The target is a DUF5615 family PIN-like protein from Verrucomicrobiota, and the binder is a 70-residue minibinder.

Target sequence: MNLIIDENLPPRWCDYLAPLGITASHWRDVGKSGDADDTIFDYACEHEAVIVTQDLDFTRILALRGTRLPSVIQLRVSAPVPELVGPFLLQILENHRTQLMAGCLISLEPNRHRLRLLPLH

Starting binder sequence: NEELAELFRENWALAPSFVDSKVEQEGTAEAERAKARFEREMEELRREFERTGDPAALLRVHRIFADFLQ

This is the structural model for those sequences.
Amino acid sequence: MNLIIDENLPPRWCDYLAPLGITASHWRDVGKSGDADDTIFDYACEHEAVIVTQDLDFTRILALRGTRLPSVIQLRVSAPVPELVGPFLLQILENHRTQLMAGCLISLEPNRHRLRLLPLH
Amino acid sequence: NEELAELFRENWALAPSFVDSKVEQEGTAEAERAKARFEREMEELRREFERTGDPAALLRVHRIFADFLQ
Repeated sequence: MNLIIDENLPPRWCDYLAPLGITASHWRDVGKSGDADDTIFDYACEHEAVIVTQDLDFTRILALRGTRLPSVIQLRVSAPVPELVGPFLLQILENHRTQLMAGCLISLEPNRHRLRLLPLH
Repeated sequence: NEELAELFRENWALAPSFVDSKVEQEGTAEAERAKARFEREMEELRREFERTGDPAALLRVHRIFADFLQ
């Protein structure tokens, strides 16, 4: 399972995940700064990667395209940094590995986390 | 400061949601006892944070959560 870290998230997510055996690429290292969300989405489809983002726009793209992949994890918290929410991202990856491989949208919010199977209706 | 207090409250609220999910999945008396211990430790941490204001308390939420997972 490979992760694509959206450009608006700290690149040090990759440094946090690599020692834990989780492969992640930050968008600045695979694409260009300012690329449209659709470009990131297409890349993740092609490479069977899971998108990690703070952006709500990927929910819109998932709904409009009606696809089962890629899976998206939304970090909708005040500070989406490894020092604060790293353990919760790890639990998402461990507990929902099967759903993430098959297609889901997971949202980490201030008071809860939610999972929705893809495609969105 | 208010930013640090908000981050603490956020992490404080997030860990229980994962604990509740795991207890619901397992449905065992052992899971319920682990949850009760987790809640006691979180309340002790809350009282300590209110007394000291120390933002390092955020990292202790992670330790309490890790202990629950074991």

Every structure and every binding effect described here was computed from structure-based models; none was measured in a lab.

The first variant carried N11L. Asn11 sat on helix 1 of the binder, where it made only slight contact with Leu84 and Phe88 of the target. For this binder, N11L was predicted to help binding by a large margin, so it became the parent. The new Leu11 rested firmly against target Leu84, while binder His62 shifted its contact from Leu84 to Phe88. A likely reason is that a nonpolar side chain suits this greasy patch better than a polar amide.

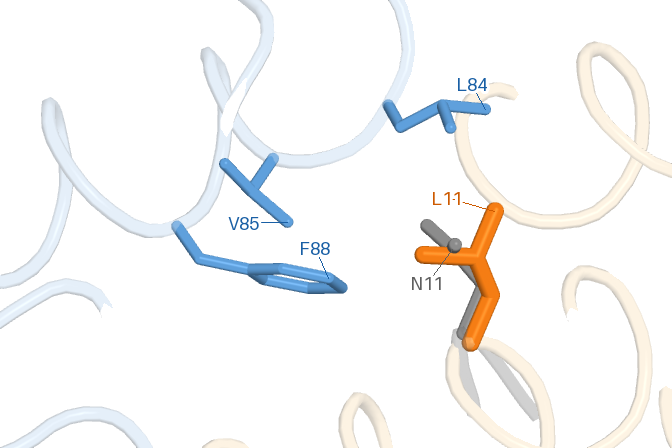
Close-up of N11L, with the old side chain in gray, the new one in orange and target residues Leu84, Val85 and Phe88 in blue. In every panel, a dashed line is a polar contact in that particular model; a bond that most other predictions lack is treated as absent in the text.

Next came A13V, one helical step further along. Ala13 was a small residue resting against target Asn111. Our calculations indicated that A13V strongly disfavored complex formation with the target, and the parent stayed as it was. Val13 still touched Asn111, but the surroundings changed: binder Leu14 lost Arg112, Ser17 lost its hydrogen bond to His113, and His62 moved from Phe88 back to Leu84. Leu11 did pick up Phe88. Perhaps extra nonpolar bulk was a poor match for the polar Asn111.

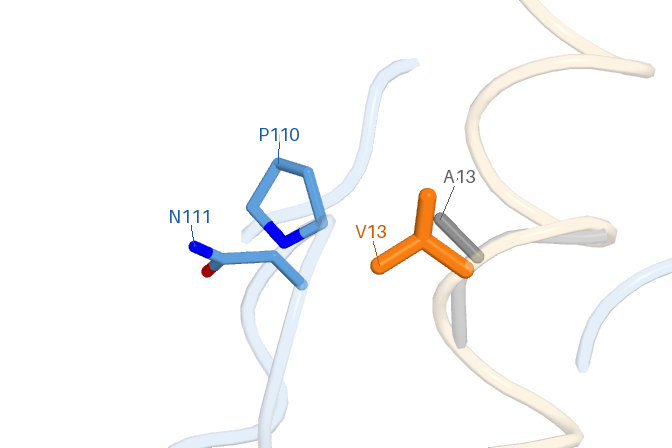
Close-up of A13V beside target residues Pro110 and Asn111.

The following variant paired E10N on helix 1 with L58V on helix 3. Glu10 hydrogen-bonded to both the backbone and the side chain of target Ser78 and also touched Pro110. Leu58 only grazed target Leu84. According to the prediction, the E10N/L58V variant bound the target far worse than the parent, which was kept. Asn10 had lost both hydrogen bonds and made only slight contact with Ser78 and Pro110, while Val58 grazed Leu84 much as before. The shorter, uncharged side chain at 10 probably mattered, though the pair was not tested separately.

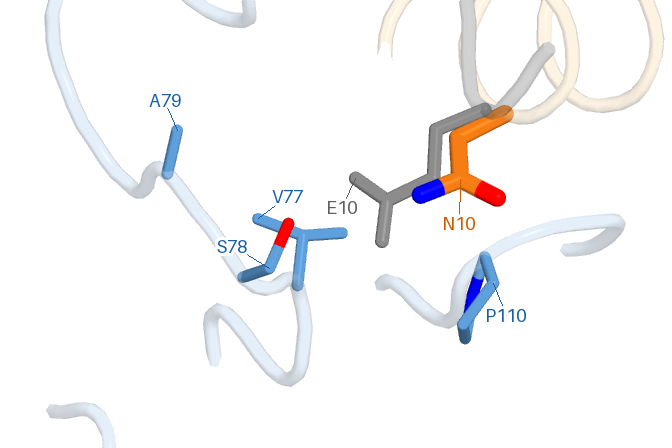
Close-up of E10N, with target residues Val77, Ser78, Ala79 and Pro110.

L14Y/H62L changed two contact residues at once. Leu14, on helix 1, lay against target Phe88, Leu108 and Arg112. His62, on helix 3, hydrogen-bonded to the backbone of Leu84 and touched Pro87 and Phe88. For this binder, L14Y/H62L was predicted to hinder binding severely, and the parent carried on unchanged. The model gave no trustworthy placement for the new side chains, so their contacts can't be read. One plausible factor is that leucine cannot hydrogen-bond through its side chain as His62 did.

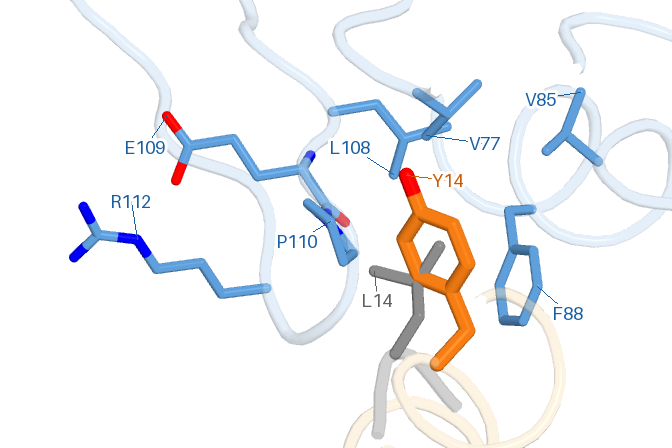
Close-up of L14Y, with target residues Val77, Val85, Phe88, Leu108, Glu109, Pro110 and Arg112.

L58Y was a single substitution on helix 3, at the leucine that just grazed target Leu84. Our calculations indicated that L58Y disfavored complex formation with the target, by a clear but not extreme margin, so the parent was retained. Oddly, the contacts looked fuller: Tyr58 sat squarely against Leu84, and Leu11 gained Phe88. Nothing in those contacts explains the loss. It's a useful reminder that more contact doesn't always mean a better predicted binder.

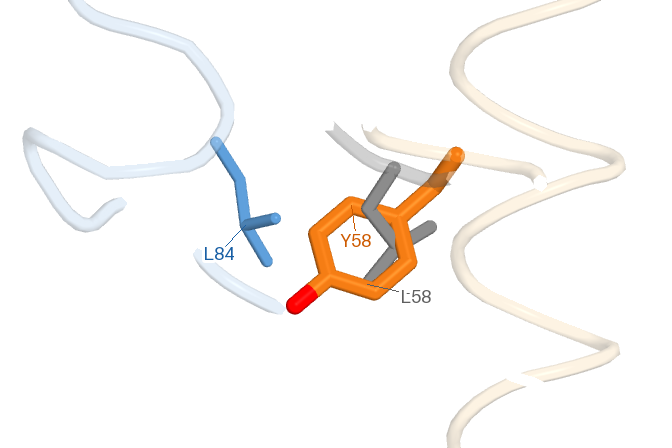
Close-up of L58Y beside target residue Leu84.

S17N/H62Y came next. Ser17, on helix 1, touched target Arg112 and hydrogen-bonded to His113. His62 was again the residue bonded to the backbone of Leu84 and resting on Pro87 and Phe88. According to the prediction, the S17N/H62Y variant bound the target far worse than the parent, which remained in place. No dependable pose came out, so the fate of either set of contacts is unknown. Both new side chains are larger than the ones they replaced, which may have been hard to accommodate, but the two effects can't be separated.

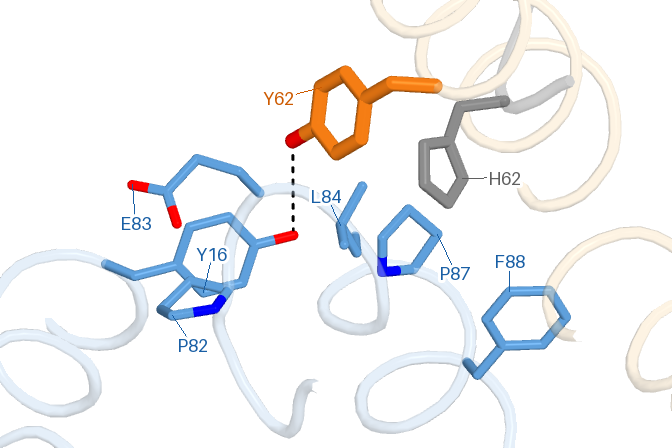
Close-up of H62Y, with target residues Tyr16, Pro82, Glu83, Leu84, Pro87 and Phe88.

E10F/L14M altered two helix 1 positions: Glu10, with its paired hydrogen bonds to target Ser78 and its contact with Pro110, and Leu14, set against Phe88, Leu108 and Arg112. For this binder, E10F/L14M was predicted to hinder binding strongly, and the parent was not replaced. The modelled pose was too uncertain to assign new contacts. Phenylalanine has no polar group with which to replace Glu10's hydrogen bonds, a reasonable suspect, although L14M may have contributed.

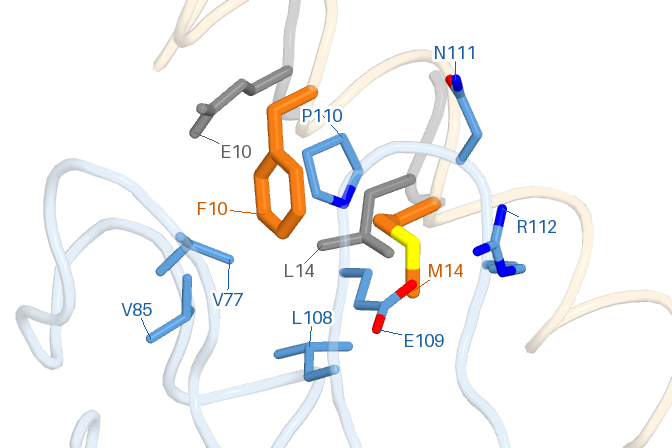
Close-up of L14M and E10F, with target residues Val77, Val85, Leu108, Glu109, Pro110, Asn111 and Arg112.

E10D tested position 10 alone. Aspartate keeps the negative charge of Glu10 but is shorter; the glutamate it replaced held target Ser78 through two hydrogen bonds and touched Pro110. Our calculations indicated that E10D strongly disfavored complex formation with the target, leaving the parent in place. The new side chain had no reliable position in the model. Since the charge was preserved, the likeliest inference is that reach matters here, and that a negative charge by itself is not enough.

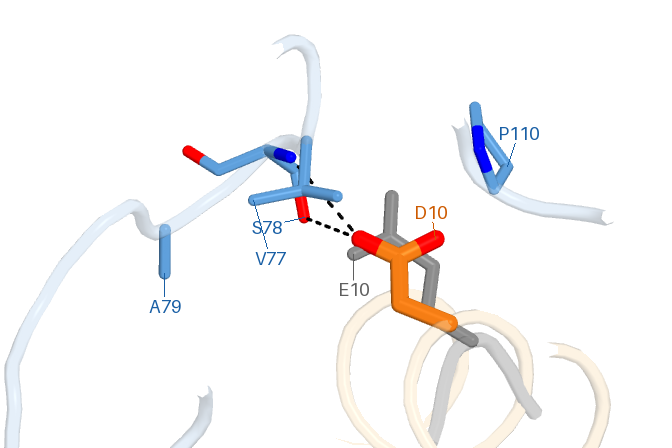
Close-up of E10D, with target residues Val77, Ser78, Ala79 and Pro110.

L14Y/S17R returned to the middle of helix 1. Leu14 contacted target Phe88, Leu108 and Arg112, and Ser17 touched Arg112 while hydrogen-bonding to His113. According to the prediction, the L14Y/S17R variant bound the target far worse than the parent, so neither substitution was carried forward. The model offered no well-defined interface to inspect. Arg17 would have placed a positive charge near the target's own Arg112, so repulsion is a fair guess, but L14Y came along with it and could share the blame.

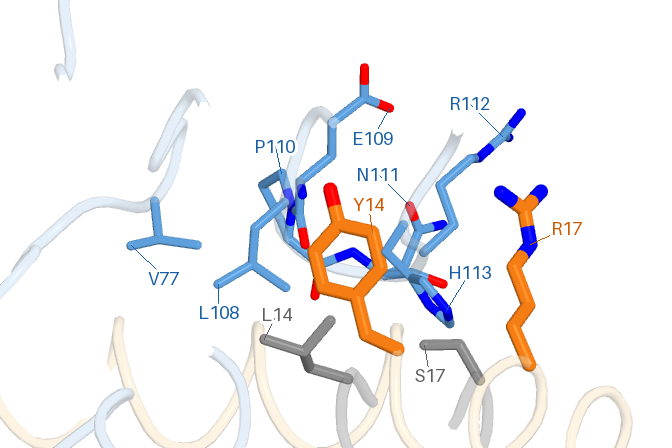
Close-up of L14Y and S17R, laid onto the earlier design's pose, with target residues Val77, Leu108, Glu109, Pro110, Asn111, Arg112 and His113.

L11S replaced the leucine that rested against target Leu84 with a small polar residue. For this binder, L11S was predicted to hinder binding badly, and the parent kept its leucine. Ser11 made only slight contact with Leu84 and Phe88, and His62 swapped its contact with Phe88 for one with Leu84. This fits the simple idea that a small, polar side chain gives target Leu84 too little nonpolar surface.

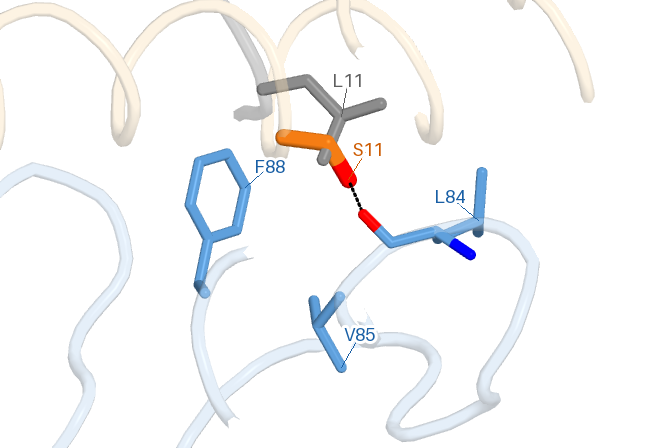
Close-up of L11S, with target residues Leu84, Val85 and Phe88.

L11E put a charged side chain at the same spot, again in place of the leucine on target Leu84. Our calculations indicated that L11E strongly disfavored complex formation with the target, and the parent went forward unaltered. This time the model did not settle on a dependable arrangement, so there are no new contacts to report. Glutamate is longer than serine but charged, and a charge is an unfavorable neighbor for a leucine side chain.

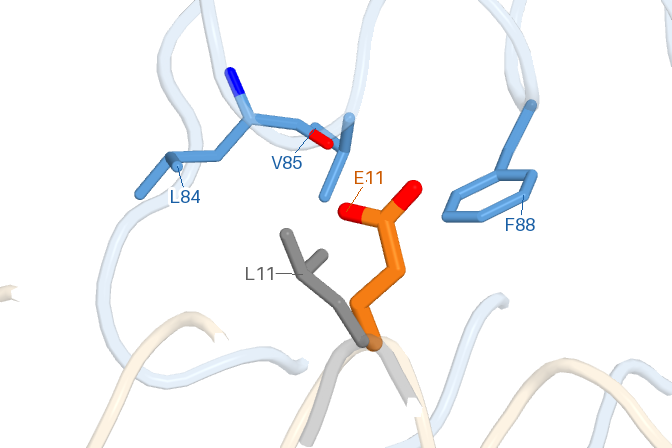
Close-up of L11E, laid onto the earlier design's pose, with target residues Leu84, Val85 and Phe88.

E10L/L14F combined a nonpolar residue at 10 with an aromatic one at 14. The originals were Glu10, hydrogen-bonded to target Ser78 and touching Pro110, and Leu14, nestled against Phe88, Leu108 and Arg112. According to the prediction, the E10L/L14F variant bound the target far worse than the parent, which stayed. Its pose was too unsure to interpret. Leucine at 10 cannot make side-chain hydrogen bonds, which probably hurt, but the role of L14F is unresolved.

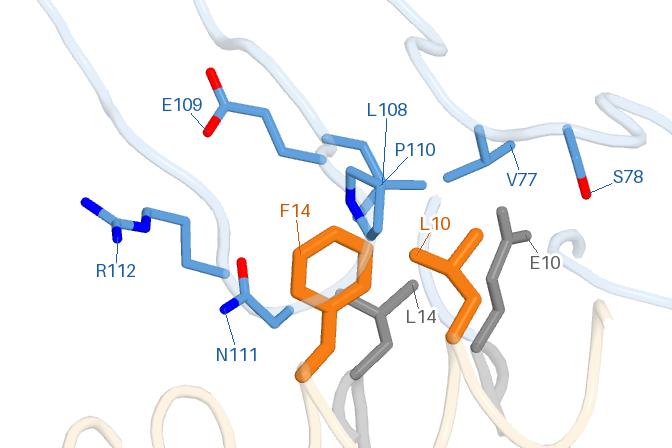
Close-up of E10L and L14F, laid onto the earlier design's pose, with target residues Val77, Ser78, Leu108, Glu109, Pro110, Asn111 and Arg112.

L11R/F18Y touched both ends of the nonpolar stretch on helix 1. Leu11 rested on target Leu84, while Phe18 had a broad set of neighbors: Phe88, Gln91, Ile92, Leu108 and His113. For this binder, L11R/F18Y was predicted to hinder binding greatly, and the parent was left alone. No clear placement emerged for either new residue. A positive charge facing Leu84 is the easier part to fault; what the added hydroxyl of Tyr18 did can't be told from this pair.

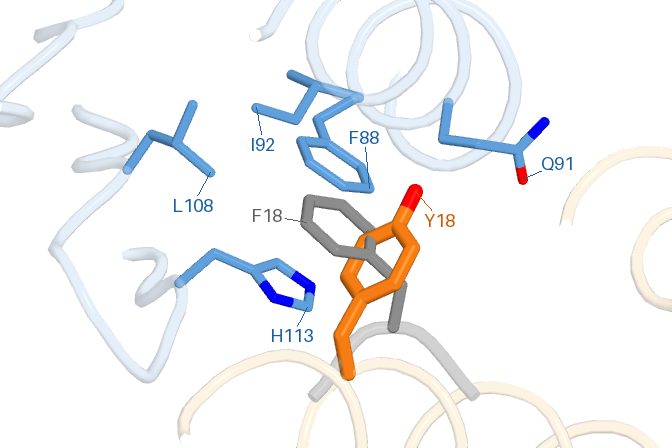
Close-up of F18Y, laid onto the earlier design's pose, with target residues Phe88, Gln91, Ile92, Leu108 and His113.

A15L/S17N also sat on helix 1. Ala15 touched target Phe88; Ser17 contacted Arg112 and hydrogen-bonded to His113. Our calculations indicated that A15L/S17N strongly disfavored complex formation with the target, so the parent held. Leu15 stayed against Phe88, but Asn17 made only slight contact with Asn111, Arg112 and His113, without the hydrogen bond. Around them, Leu14 traded Arg112 for Pro110, Leu11 gained Phe88, and His62 lost it. The added bulk may have disturbed the fit, with the two substitutions' shares unknown.

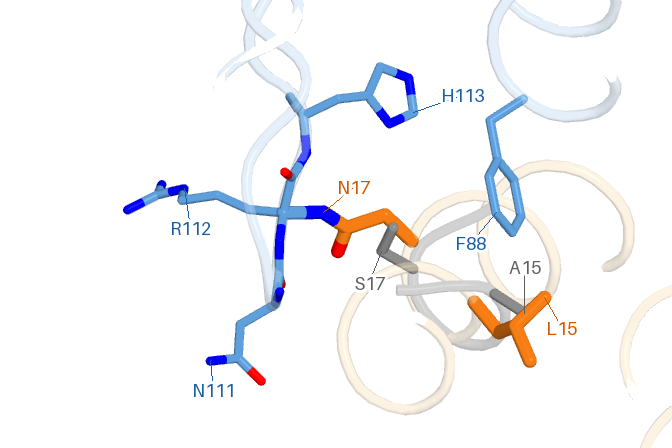
Close-up of S17N and A15L, with target residues Phe88, Asn111, Arg112 and His113.

A13Q/D20N revisited position 13, where Ala13 rested against target Asn111, and added a change at Asp20, a helix 1 residue with no steady target contact. According to the prediction, the A13Q/D20N variant bound the target better than the parent, and it took over as the new parent. Gln13 kept the contact with Asn111, and Asn20 still had no steady partner. A polar side chain plausibly suits Asn111 better than valine did, but D20N also removed a negative charge, so the credit can't be assigned.

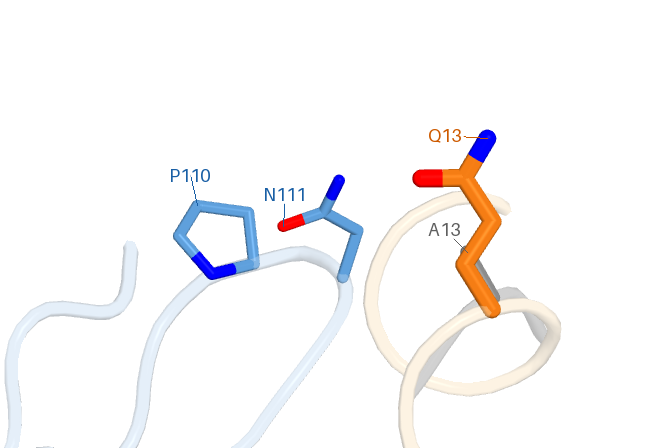
Close-up of A13Q beside target residues Pro110 and Asn111.

E30R reversed a charge on helix 2, at a residue that had no steady contact with the target. For this binder, E30R was predicted to be essentially binding-neutral, and the parent was kept. Arg30 made no steady contact either. That is what one would expect of a position away from the interface.

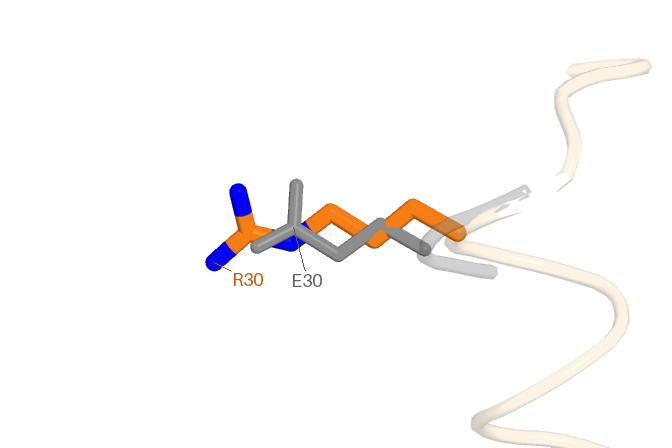
Close-up of E30R, where no target residue is close enough to be drawn.

H62N isolated the helix 3 histidine, which hydrogen-bonded to the backbone of target Leu84 and touched Pro87 and Phe88. Our calculations indicated that H62N disfavored complex formation with the target, a plain loss rather than a drastic one, and the parent kept His62. Asn62 retained the bond to the Leu84 backbone, added one to the Glu83 backbone and still touched Pro87, but it lost Phe88. The missing contact between aromatic rings may have outweighed the extra hydrogen bond.

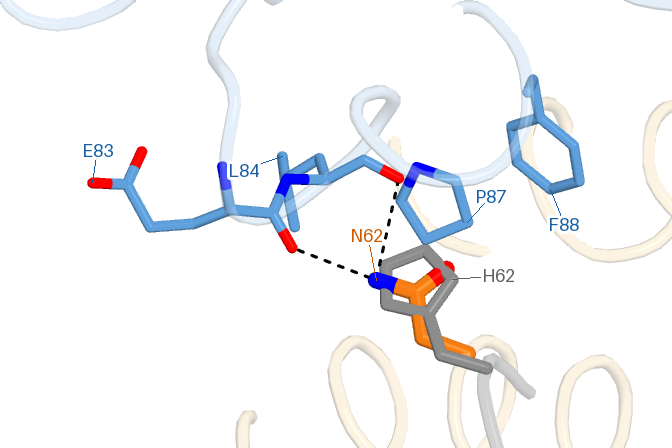
Close-up of H62N, with target residues Glu83, Leu84, Pro87 and Phe88.

L7F/S17W placed larger aromatic residues at two helix 1 sites. Leu7 rested against target Leu84. In this parent, Ser17 touched Arg112 and hydrogen-bonded to both the backbone and the side chain of His113. According to the prediction, the L7F/S17W variant bound the target far worse than the parent, which was unchanged. The model could not place the new side chains with confidence. Tryptophan is far larger than serine, so crowding at 17 is a sensible guess, but L7F was never tested alone.

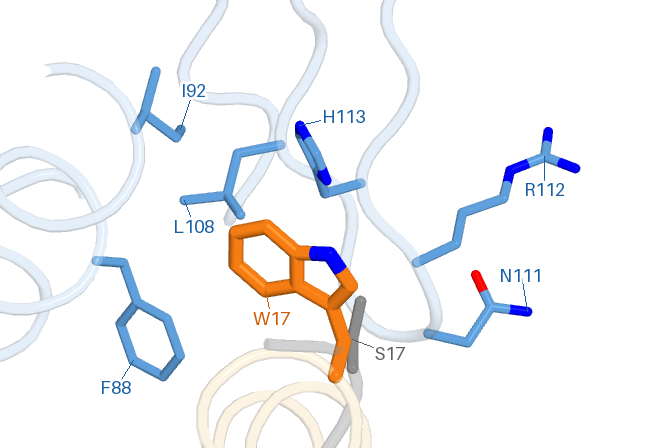
Close-up of S17W, with target residues Phe88, Ile92, Leu108, Asn111, Arg112 and His113.

E6Q/S21Y worked at the two ends of helix 1's contact surface. Glu6 made slight contact with target Ser78, and Ser21 made slight contact with His113. For this binder, E6Q/S21Y was predicted to help binding, and it replaced the parent. Gln6 still only brushed Ser78, whereas Tyr21 settled against Asn95 and His96, where the binder had previously made no contact. The larger aromatic side chain probably contributed through that added contact, though E6Q can't be ruled out as a contributor.

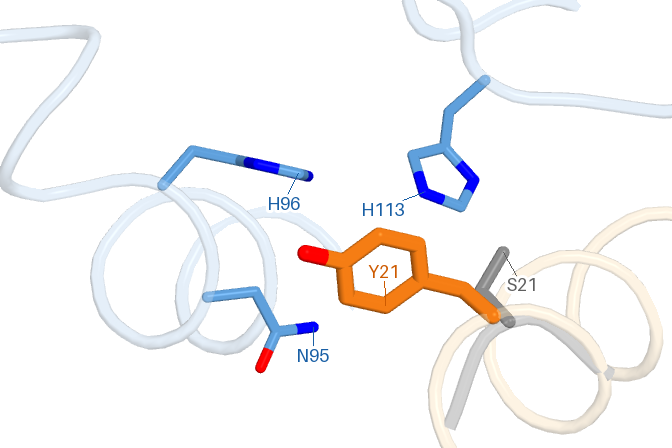
Close-up of S21Y, with target residues Asn95, His96 and His113.

That variant was the best design overall. It carried E6Q, N11L, A13Q, D20N and S21Y, and was predicted to bind far better than the starting binder, with a confidently modelled interface.

Final binder sequence: NEELAQLFRELWQLAPSFVNYKVEQEGTAEAERAKARFEREMEELRREFERTGDPAALLRVHRIFADFLQ

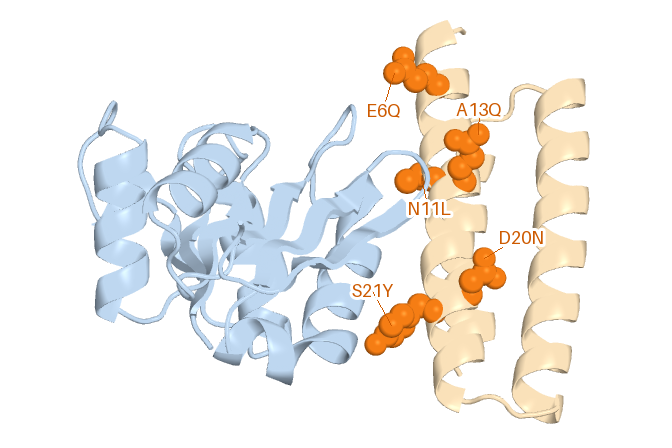
The whole final complex, with the target in pale blue, the binder in pale orange and the side chains that differ from the start as orange spheres.

So what does this target want from a binder? The predictions favor a mostly nonpolar face on helix 1, backed by helix 3 and fixed by a few well-placed polar groups. Position 11 has the clearest case: leucine against target Leu84 was favored, while asparagine, serine and glutamate were each worse in single comparisons. Position 10 favors glutamate, bonded to Ser78. Even aspartate was much worse, so keep both the charge and the length.

Position 62 favors histidine, which combines a hydrogen bond to the Leu84 backbone with contacts to Pro87 and Phe88; asparagine alone was worse. At 13, a polar glutamine beside Asn111 looks acceptable and perhaps helpful, while valine is best avoided. Tyrosine at 21 is promising for reaching Asn95 and His96. Both gains arrived with a second substitution, so hold them a little loosely.

Leucine at 14, small serine at 17 and phenylalanine at 18 are sensible to keep, since every variant that changed them was predicted to be far worse. Those changes always came in pairs, however, so the evidence is suggestive. The same caution applies to Leu7 and Ala15. Phe65 and Leu69, which touch Phe88 and Gln91, were never varied. At 58, avoid tyrosine, even though it adds contact. Above all, the predictions favor keeping charges away from Leu84, avoiding extra bulk at 17, and not taking a fuller set of contacts as proof of a better binder.